User: Which surface does this antibody Fv cover on its target, an ArsC family protein from Cardiobacterium?

Target: MKLYGIPTCDSVRKARRILDQRGAHYQYIDLRQNPPDDALLRDWFARFGSALVNKRSTTYREHKAAVLAAEAAGDDALIALLHKYPTLIKRPVISRDDDVWLGLNVPPLQSP

Starting Fv: VH: QVQLVQSGAEVKKPGASVKVSCKGSGYNVLYYAVHWVRQAPGQRLEWIGEIVALLNITKYNQKFKGRVTLTVDISASTAYMELSSLRSEDTAVYYCARSPIFSIADYFDIWGQGTLVTVSS VL: DVVMTQSPLSLPVTPGEPASISCRSSQSVLKFFGYDQLNWYLQKPGQSPQLLIYGVSNRFSGVPDRFSGSGSGTDFTLKISRVEAEDVGVYYCMQRDYNSYTFGQGTKVEIK

Structure prediction before any mutation:
């Protein structure tokens, strides 16, 4: 299981705390240090579309103009933007085998 | 026409600060990052950092983190680089350059004319 | 940190002759959308740098077709098929990763 995020993000800290308290085995991937490649971003974008963009940050108004411009320019422009500035990616992203989840309300983080 | 025009040369003492301006014209500044690059006499180009005003994002070369601050006045289409705690080895020509934020390849297509900052005791 | 090494550091040429400049990185450069993120810049005497080649082999608008780039991974080459007097200056390769941009030492091309 892989968990993608930014260490200072509250949602990522919460997700890690949940997994650590359960003794879950996972690889943590810092999106700034190890940004996803184009193949992985294309896969995530195919699954989530524009929901992949962090719209709930304190900078959403600033991001709105960039996201709208990138969507008008096409999928490759938006993927390039997310690759260059991974802080725009909604966090956490959790993957296990062929499954990918976005955010905190997701099966890997829910109680059995 | 697209251009970046920088502020004039400066002479500073060690320990002082310098603030260099970079005014963009002829394009929409919101769709471009501004990068700062310096060149000490006879030395290679050295990247200092970038600012993306639209996204409120800054990145710094770790070598300069803590001494450099990048800002943009969007209404004036002007980027600023402030370098503090100046040392003699900070003597260089400082360039601004732009890059499109939506490009697949990162490149600096337009550069300012450069600003000489001299740090001498 | 990535180290970019150019060879030769000085390249005297006769007008009309070809020139070849090598750029080697200490590790594979970032690959995105199938392209290594490597650019070439020319700094003519007394001028700011100017973009020649981006993404290894793509000539920037207005760059003459006598300039060509090639390579992959860690080894890259800029070729000038026939050097002209206006081509004198210092040539730099540049790579990016997520966190930084790194230039080579430069190659000074001059008429002998």
């Amino acid at each position: 299981m892989k968990l993608y995020g930014i260490p200072t993000c509250d949602s990522v800290r919460k997700a890690r705390r949940i997994l650590d308290q359960r003794g879950a085995h996972y690889q943590y991937i810092d999106l700034r240090q190890n940004p996803p490649d184009d193949a992985l971003l294309r896969d995530w974008f195919a699954r989530f579309g524009s929901a992949l963009v962090n719209k709930r940050s304190t900078t959403y108004r600033e991001h709105k103009a960039a996201v709208l411009a990138a969507e008008a320019a096409g999928d490759d422009a938006l993927i390039a933007l997310l690759h260059k500035y991974p802080t725009l990616i909604k966090r956490p992203v959790i993957s296990r085998d062929d499954d990918v989840w976005l955010g905190l309300n997701v099966p890997p983080l829910q109680s059995p | 026409q697209v251009q970046l025009v920088q502020s004039g040369a400066e002479v500073k003492k060690p320990g002082a600060s310098v603030k260099v301006s970079c005014k963009g014209s002829g394009y929409n500044v919101l769709y471009y990052a501004v990068h700062w690059v310096r060149q000490a006499p006879g030395q290679r180009l050295e990247w200092i950092g970038e600012i993306v005003a639209l996204l409120n994002i800054t990145k710094y070369n770790q070598k300069f983190k803590g001494r450099v601050t990048l800002t943009v006045d969007i209404s004036a289409s002007t980027a600023y680089m402030e370098l503090s705690s100046l040392r003699s080895e900070d003597t260089a020509v400082y360039y601004c350059a732009r890059s499109p934020i939506f490009s697949i390849a990162d490149y600096f297509d337009i550069w300012g004319q450069g600003t000489l900052v001299t740090v001498s005791s | 940190d990535v180290v970019m090494t150019q060879s030769p550091l000085s390249l005297p040429v006769t007008p009309g002759e070809p020139a070849s400049i090598s750029c080697r990185s200490s590790q594979s450069v970032l690959k995105f959308f199938g392209y290594d993120q490597l650019n070439w810049y020319l700094q003519k005497p007394g001028q700011s740098p100017q973009l020649l080649i981006y993404g290894v082999s793509n000539r920037f608008s207005g760059v003459p077709d006598r300039f060509s780039g090639s390579g992959s991974g860690t080894d890259f080459t800029l070729k000038i098929s026939r050097v002209e007097a206006e081509d004198v200056g210092v040539y730099y390769c540049m790579q990016r990763d997520y966190n930084s941009y790194t230039f080579g030492q430069g190659t000074k091309v001059e008429i002998k």

Expert: It covers a mostly helical patch. The heavy chain (HC) lies over target A66, A69, L81, K84 and Y85, while the light chain (LC) reaches target P35, D38, I79 and H83. Binder residues carry HC or LC, unprefixed residues are the target's, and numbering is sequential along each chain. All structures and binding effects here are computed, and only experiments could confirm them.

User: The starting Fv is the first template, to be replaced whenever a trial betters it. What does HC L54N + HC N56K do? The leucine rests on A66, and the asparagine grazes T59.

Expert: Predicted binding is reduced. HC K56 forms a salt bridge with E62, but HC N54 only skims the target, and HC L55 loses Y85. An exposed charge pair may not repay the lost nonpolar packing.

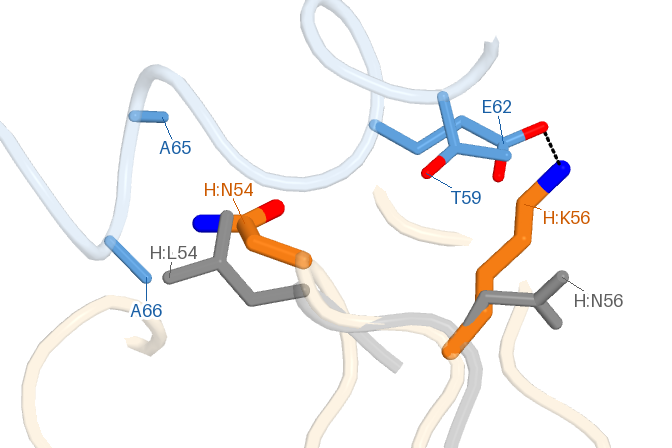
HC L54N + HC N56K near T59, E62 and A66, with old side chains gray, new ones orange and target residues blue. These views use one predicted model apiece and draw its polar contacts as dashes; the description keeps to bonds found in a majority of the models.

User: What about HC E50H + LC F32G? The glutamate hydrogen-bonds to Y85, and the phenylalanine lies against D38, A80 and H83.

Expert: This pair reduces predicted binding. The Fv cannot be placed reliably, so its new contacts are unknown. Glycine removes an entire ring and histidine changes a hydrogen-bond partner, so either could be responsible.

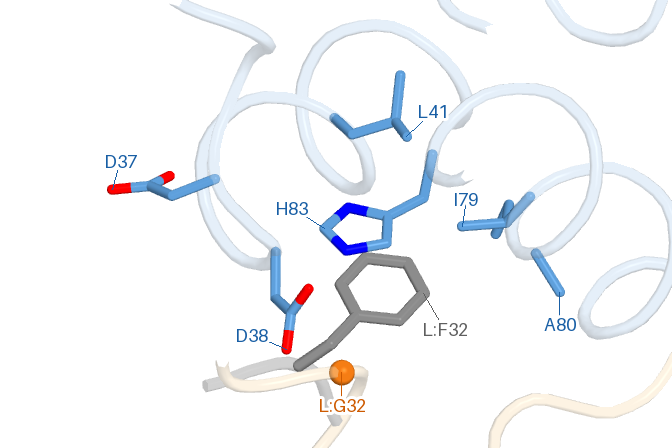
LC F32G beside target D38, A80 and H83.

User: And HC D106Y + LC F32I, replacing that same ring and an aspartate that touches K84?

Expert: Predicted binding is greatly reduced, and no dependable complex emerges. Tyrosine removes a negative charge beside a lysine, while branched isoleucine may be a poor substitute for a flat ring.

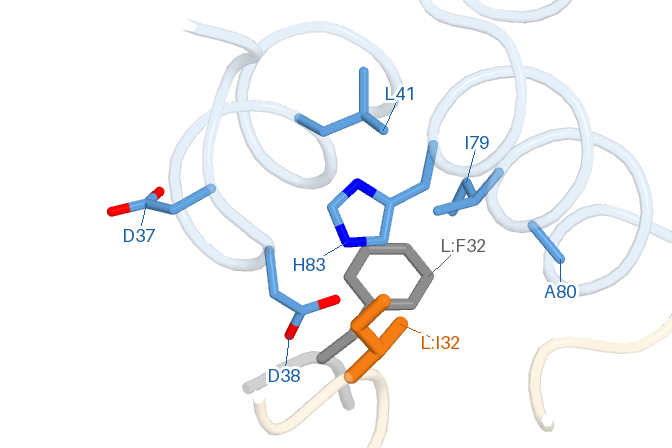
LC F32I with target D38, I79 and H83.

User: How does HC D106E + LC F32R fare at those positions, next to K84 and H83 respectively?

Expert: There is a large reduction in predicted binding, with the arrangement left uncertain. Keeping the acidic charge is not enough in this pair. Glutamate's extra length or arginine's charge at a partly nonpolar site could be the problem.

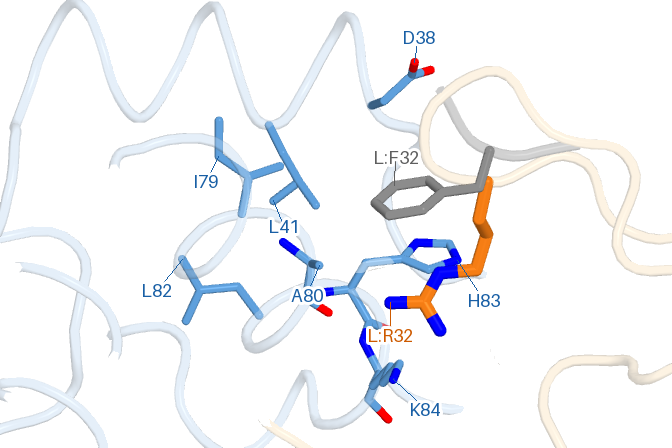
LC F32R laid onto the template's pose, near target D38, I79 and H83.

User: What happens with HC L54K + LC N99T? The leucine meets A66, while the asparagine just brushes R32 and Q33.

Expert: Predicted binding is reduced. Neither new residue keeps a stable contact. Lysine probably suits the small nonpolar A66 less well than leucine, though the threonine may contribute.

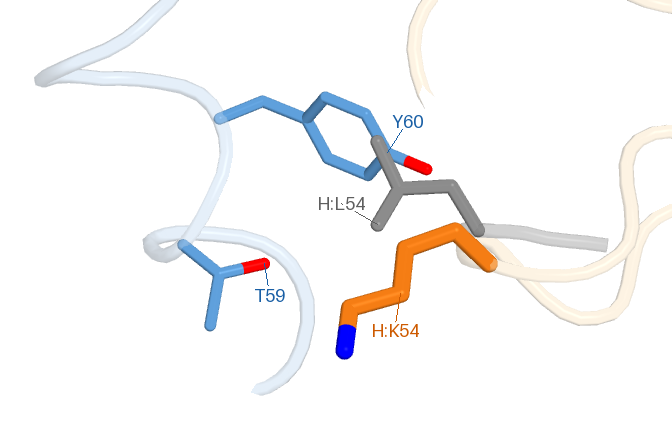
HC L54K near target T59 and Y60, with the template laid onto the new pose.

User: Take HC V52I + HC L54I, where the valine sits against Y85 and the leucine against A66.

Expert: Predicted binding is sharply reduced, without a trustworthy structure to explain why. Both mutations preserve hydrophobicity, so this loop may be sensitive to side-chain size and branching.

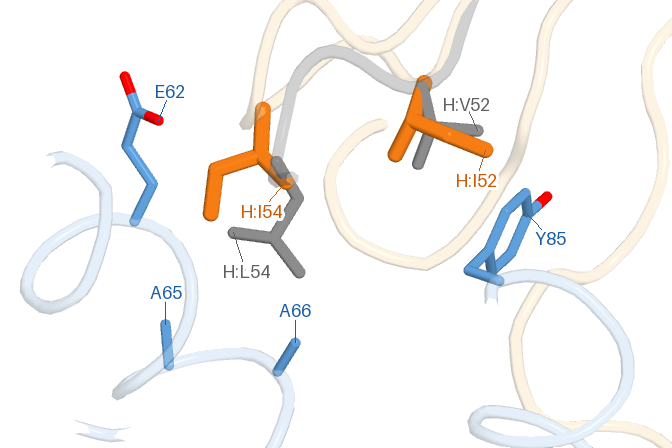
HC V52I + HC L54I laid onto the template's pose, with target E62, A66 and Y85.

User: And HC L54M + LC F32R, changing the leucine on A66 and the ring on D38, A80 and H83?

Expert: These greatly reduce predicted binding, and the contacts cannot be assigned. Both pairs containing LC F32R fare badly, which casts suspicion on arginine without clearing methionine.

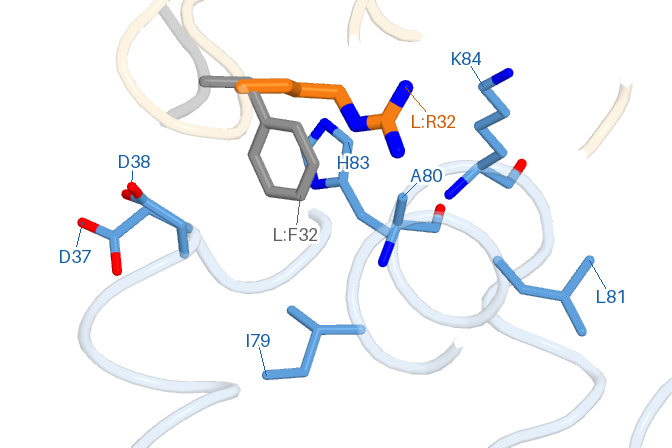
LC F32R overlaid on the template's pose, beside target D38, A80 and H83.

User: What of HC I101Y + LC G34Y? The isoleucine contacts L81 and Y85, and the glycine has no regular partner.

Expert: The result is reduced predicted binding, with no clear placement of the Fv. One tyrosine might crowd the L81 and Y85 patch, or the other might disturb a loop shape that glycine permits.

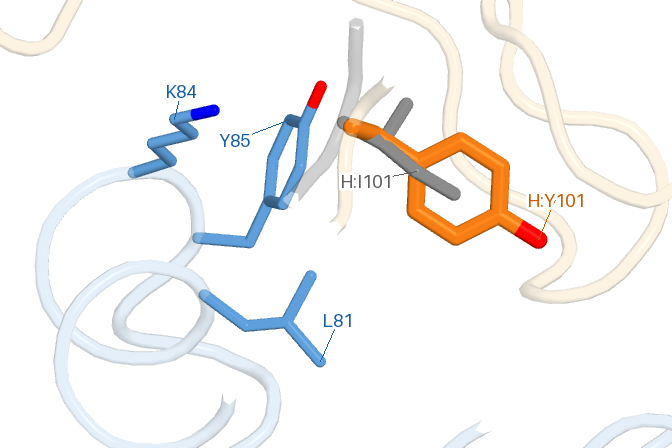
HC I101Y with target L81, K84 and Y85.

User: How about HC P100N + LC N99F? The proline's backbone hydrogen-bonds to K84, and the asparagine lightly touches R32 and Q33.

Expert: Predicted binding is improved, and this becomes the template. HC N100 keeps the backbone bond, while LC F99 brushes R32, Q33 and P35. Elsewhere, HC I101 gains a backbone hydrogen bond to K84, HC F102 reaches A77 and HC L54 meets E62, although LC F32 loses A80. Removing proline may let the third HC loop settle more closely, but neither mutation can be credited alone.

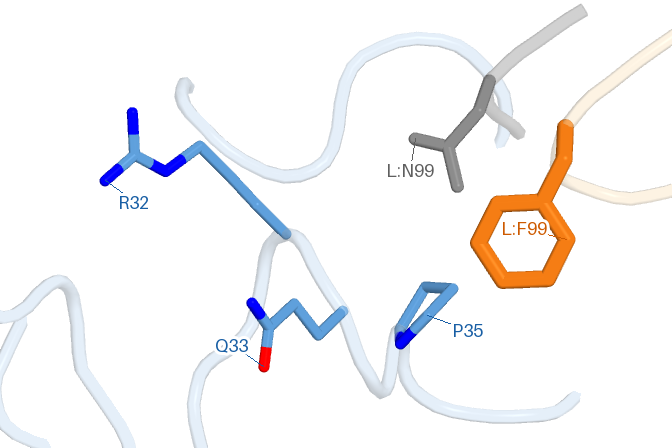
LC N99F beside target R32, Q33 and P35.

User: On that template, what does HC E50K + LC F99W do? The glutamate bonds to Y85, and the phenylalanine skims R32, Q33 and P35.

Expert: It strongly reduces predicted binding and leaves the complex unresolved. Lysine reverses the charge and cannot accept a hydrogen bond from tyrosine, while tryptophan may be too bulky.

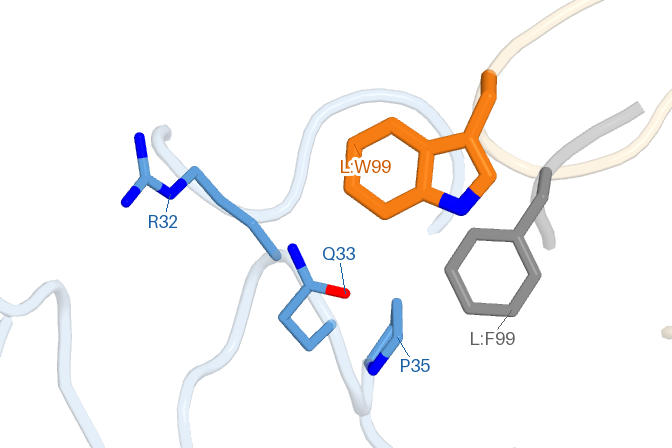
LC F99W beside target R32, Q33 and P35.

User: And HC A105P + LC D36S? Neither original residue has a persistent target contact.

Expert: This improves predicted binding, so both mutations join the template. Neither new residue holds a contact either, and HC I104 loses D76, so the contacts do not explain the gain. Proline might stiffen its loop, or removing the aspartate might ease repulsion from acidic target residues.

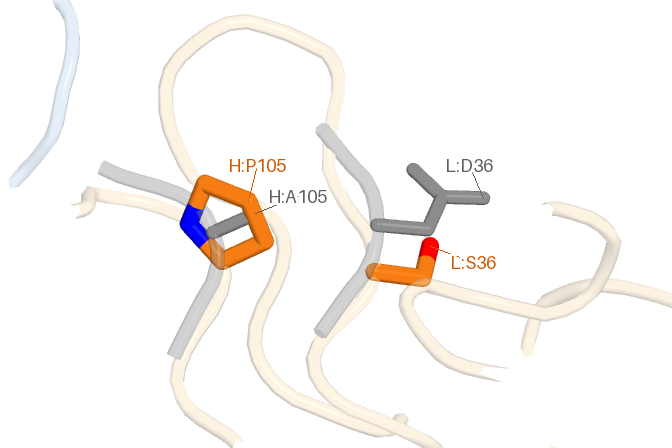
HC A105P + LC D36S, with no target residue close enough to draw.

User: What follows from HC N56H + LC F32I? The asparagine has no steady partner, and the ring now lies against D38, L41, I79 and H83.

Expert: Predicted binding is greatly reduced. HC H56 touches T59 and hydrogen-bonds to E62, and HC D106 gains a salt bridge with K84. However, LC I32 retains only H83, which LC R96 stops contacting. The LC losses seem to outweigh the added polar interactions.

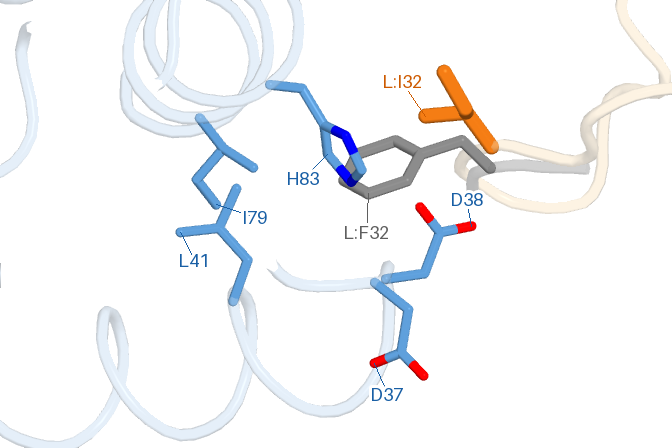
LC F32I among target D38, L41, I79 and H83.

User: Consider HC L54V + LC Y98D. The leucine contacts E62 and A66, with a backbone bond to H63. The tyrosine touches P35 and H83 and hydrogen-bonds to the P36 backbone.

Expert: Predicted binding is reduced. HC V54 keeps E62 and A66 but lacks the backbone bond, and LC D98 holds only P35. LC F32 also loses L41 and I79, suggesting that the shorter side chains unsettle packing beyond their own positions.

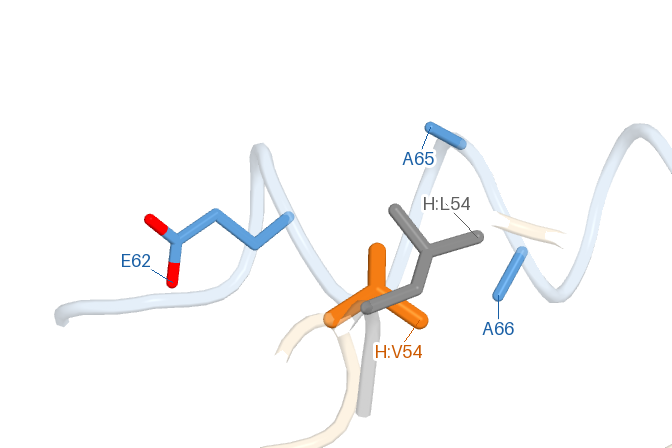
HC L54V near target E62, A65 and A66.

User: What about LC F32D + LC Y98G, changing the ring by L41 and I79 and the ring by P35, both of which touch H83?

Expert: Together they reduce predicted binding. LC D32 hydrogen-bonds to H83 but gives up the ring's other partners, and LC G98 makes no lasting contact. Backbone bonds from LC F33 to D38 and HC I101 to K84 also disappear. The new polar contact probably cannot replace broad aromatic coverage.

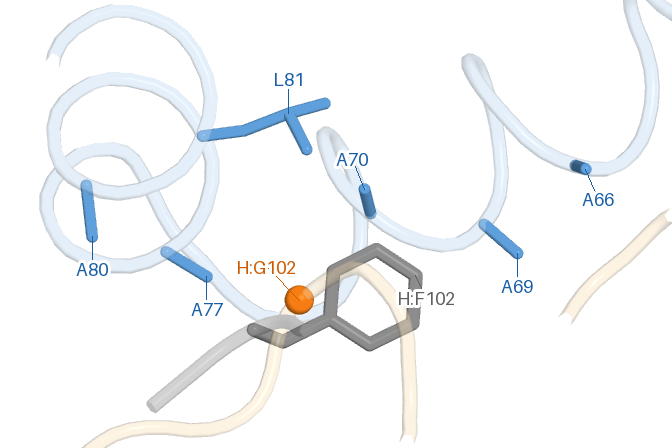
HC F102G near target A69, A70, A77 and L81.

User: And HC A33V + HC F102G? The alanine grazes Y85, and the phenylalanine covers A69, A70, A77 and L81.

Expert: Predicted binding is greatly reduced, and no reliable arrangement is found. Small alanines leave room for a ring to lie close to the helices, and glycine would probably leave that space empty. Valine might also crowd Y85.

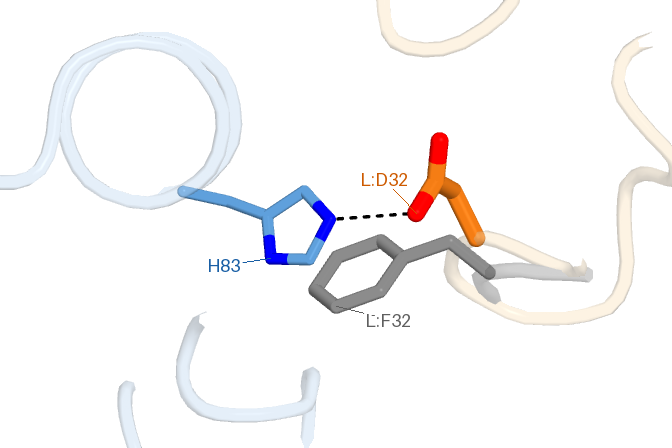
LC F32D beside target H83, with the template laid onto the new pose.

User: How does HC L55W + HC N56L fare? The leucine contacts H63, A66, Y85 and L88, with a backbone bond to H63, while the asparagine has no fixed partner.

Expert: It gives reduced predicted binding. HC W55 touches R56, A66 and L88 but loses H63 and Y85, and HC L56 adds no stable contact. Tryptophan may be too large for the space leucine occupies.

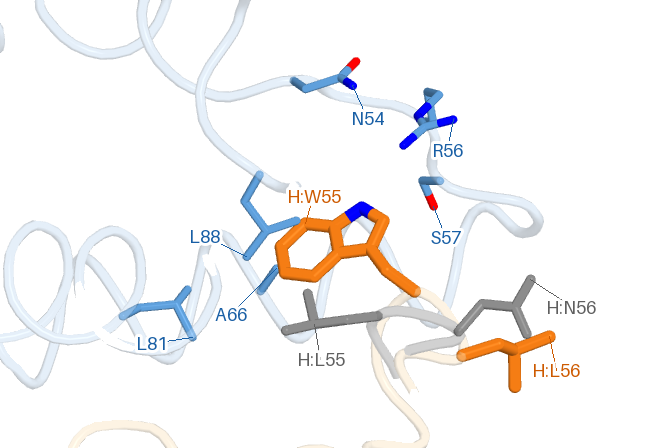
HC L55W + HC N56L near target R56, A66 and L88, with the template laid onto the new pose.

User: What does LC L30Y + LC R96N do? The leucine only brushes H83, while the arginine rests against it and hydrogen-bonds to it.

Expert: Predicted binding is reduced. LC Y30 takes over the bond to H83 as LC N96 disengages. HC K59 loses K84 and Y85, and HC L55 loses L88, so the exchange may shift the Fv at the HC's expense.

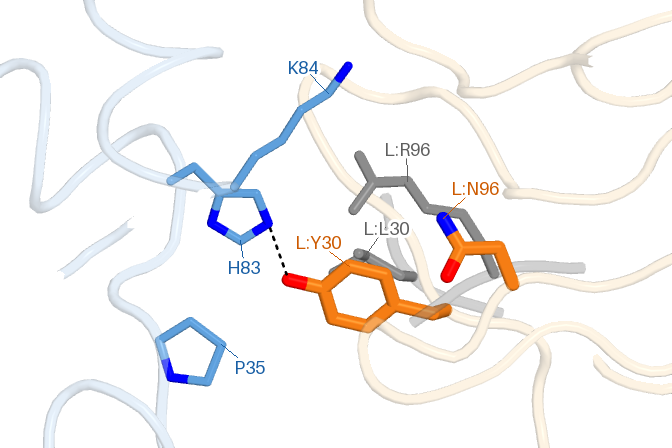
LC L30Y + LC R96N with target P35, H83 and K84.

User: Which design is best overall?

Expert: The one carrying HC P100N + HC A105P + LC D36S + LC N99F. Its predicted binding is greatly improved over the start, with moderate confidence in the modelled interface.

Final Fv: VH: QVQLVQSGAEVKKPGASVKVSCKGSGYNVLYYAVHWVRQAPGQRLEWIGEIVALLNITKYNQKFKGRVTLTVDISASTAYMELSSLRSEDTAVYYCARSNIFSIPDYFDIWGQGTLVTVSS VL: DVVMTQSPLSLPVTPGEPASISCRSSQSVLKFFGYSQLNWYLQKPGQSPQLLIYGVSNRFSGVPDRFSGSGSGTDFTLKISRVEAEDVGVYYCMQRDYFSYTFGQGTKVEIK

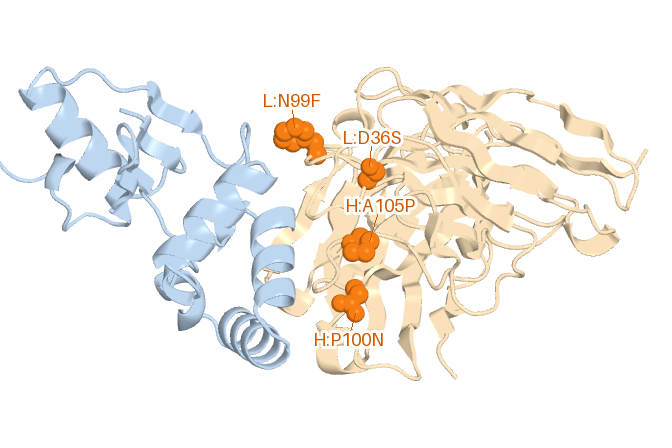
The whole final complex, with the target pale blue, the binder pale orange and side chains that differ from the start as orange spheres.

User: What does this target want from a binder?

Expert: The predictions favor well-fitted nonpolar side chains on its helices. An aromatic HC F102 covers the alanine-rich patch, HC L54 and HC L55 sit around A66, and aliphatic HC V52, HC I57 and HC I101 meet Y85. Rings at LC F32 and LC F33 cover D38 and I79, with LC Y98 and LC F99 by P35.

They also favor keeping polar partners for H83, K84 and Y85: LC R96 for the histidine, the third HC loop's backbone for the lysine, and HC E50 for the tyrosine.

Because mutations come in pairs, lessons about single positions remain inferences. The predicted gains arise where side chains make little direct contact, so such positions look the most promising to vary. The predictions argue against removing the central rings, enlarging or rebranching the fitted aliphatic residues, or trading their packing for an isolated hydrogen bond or salt bridge.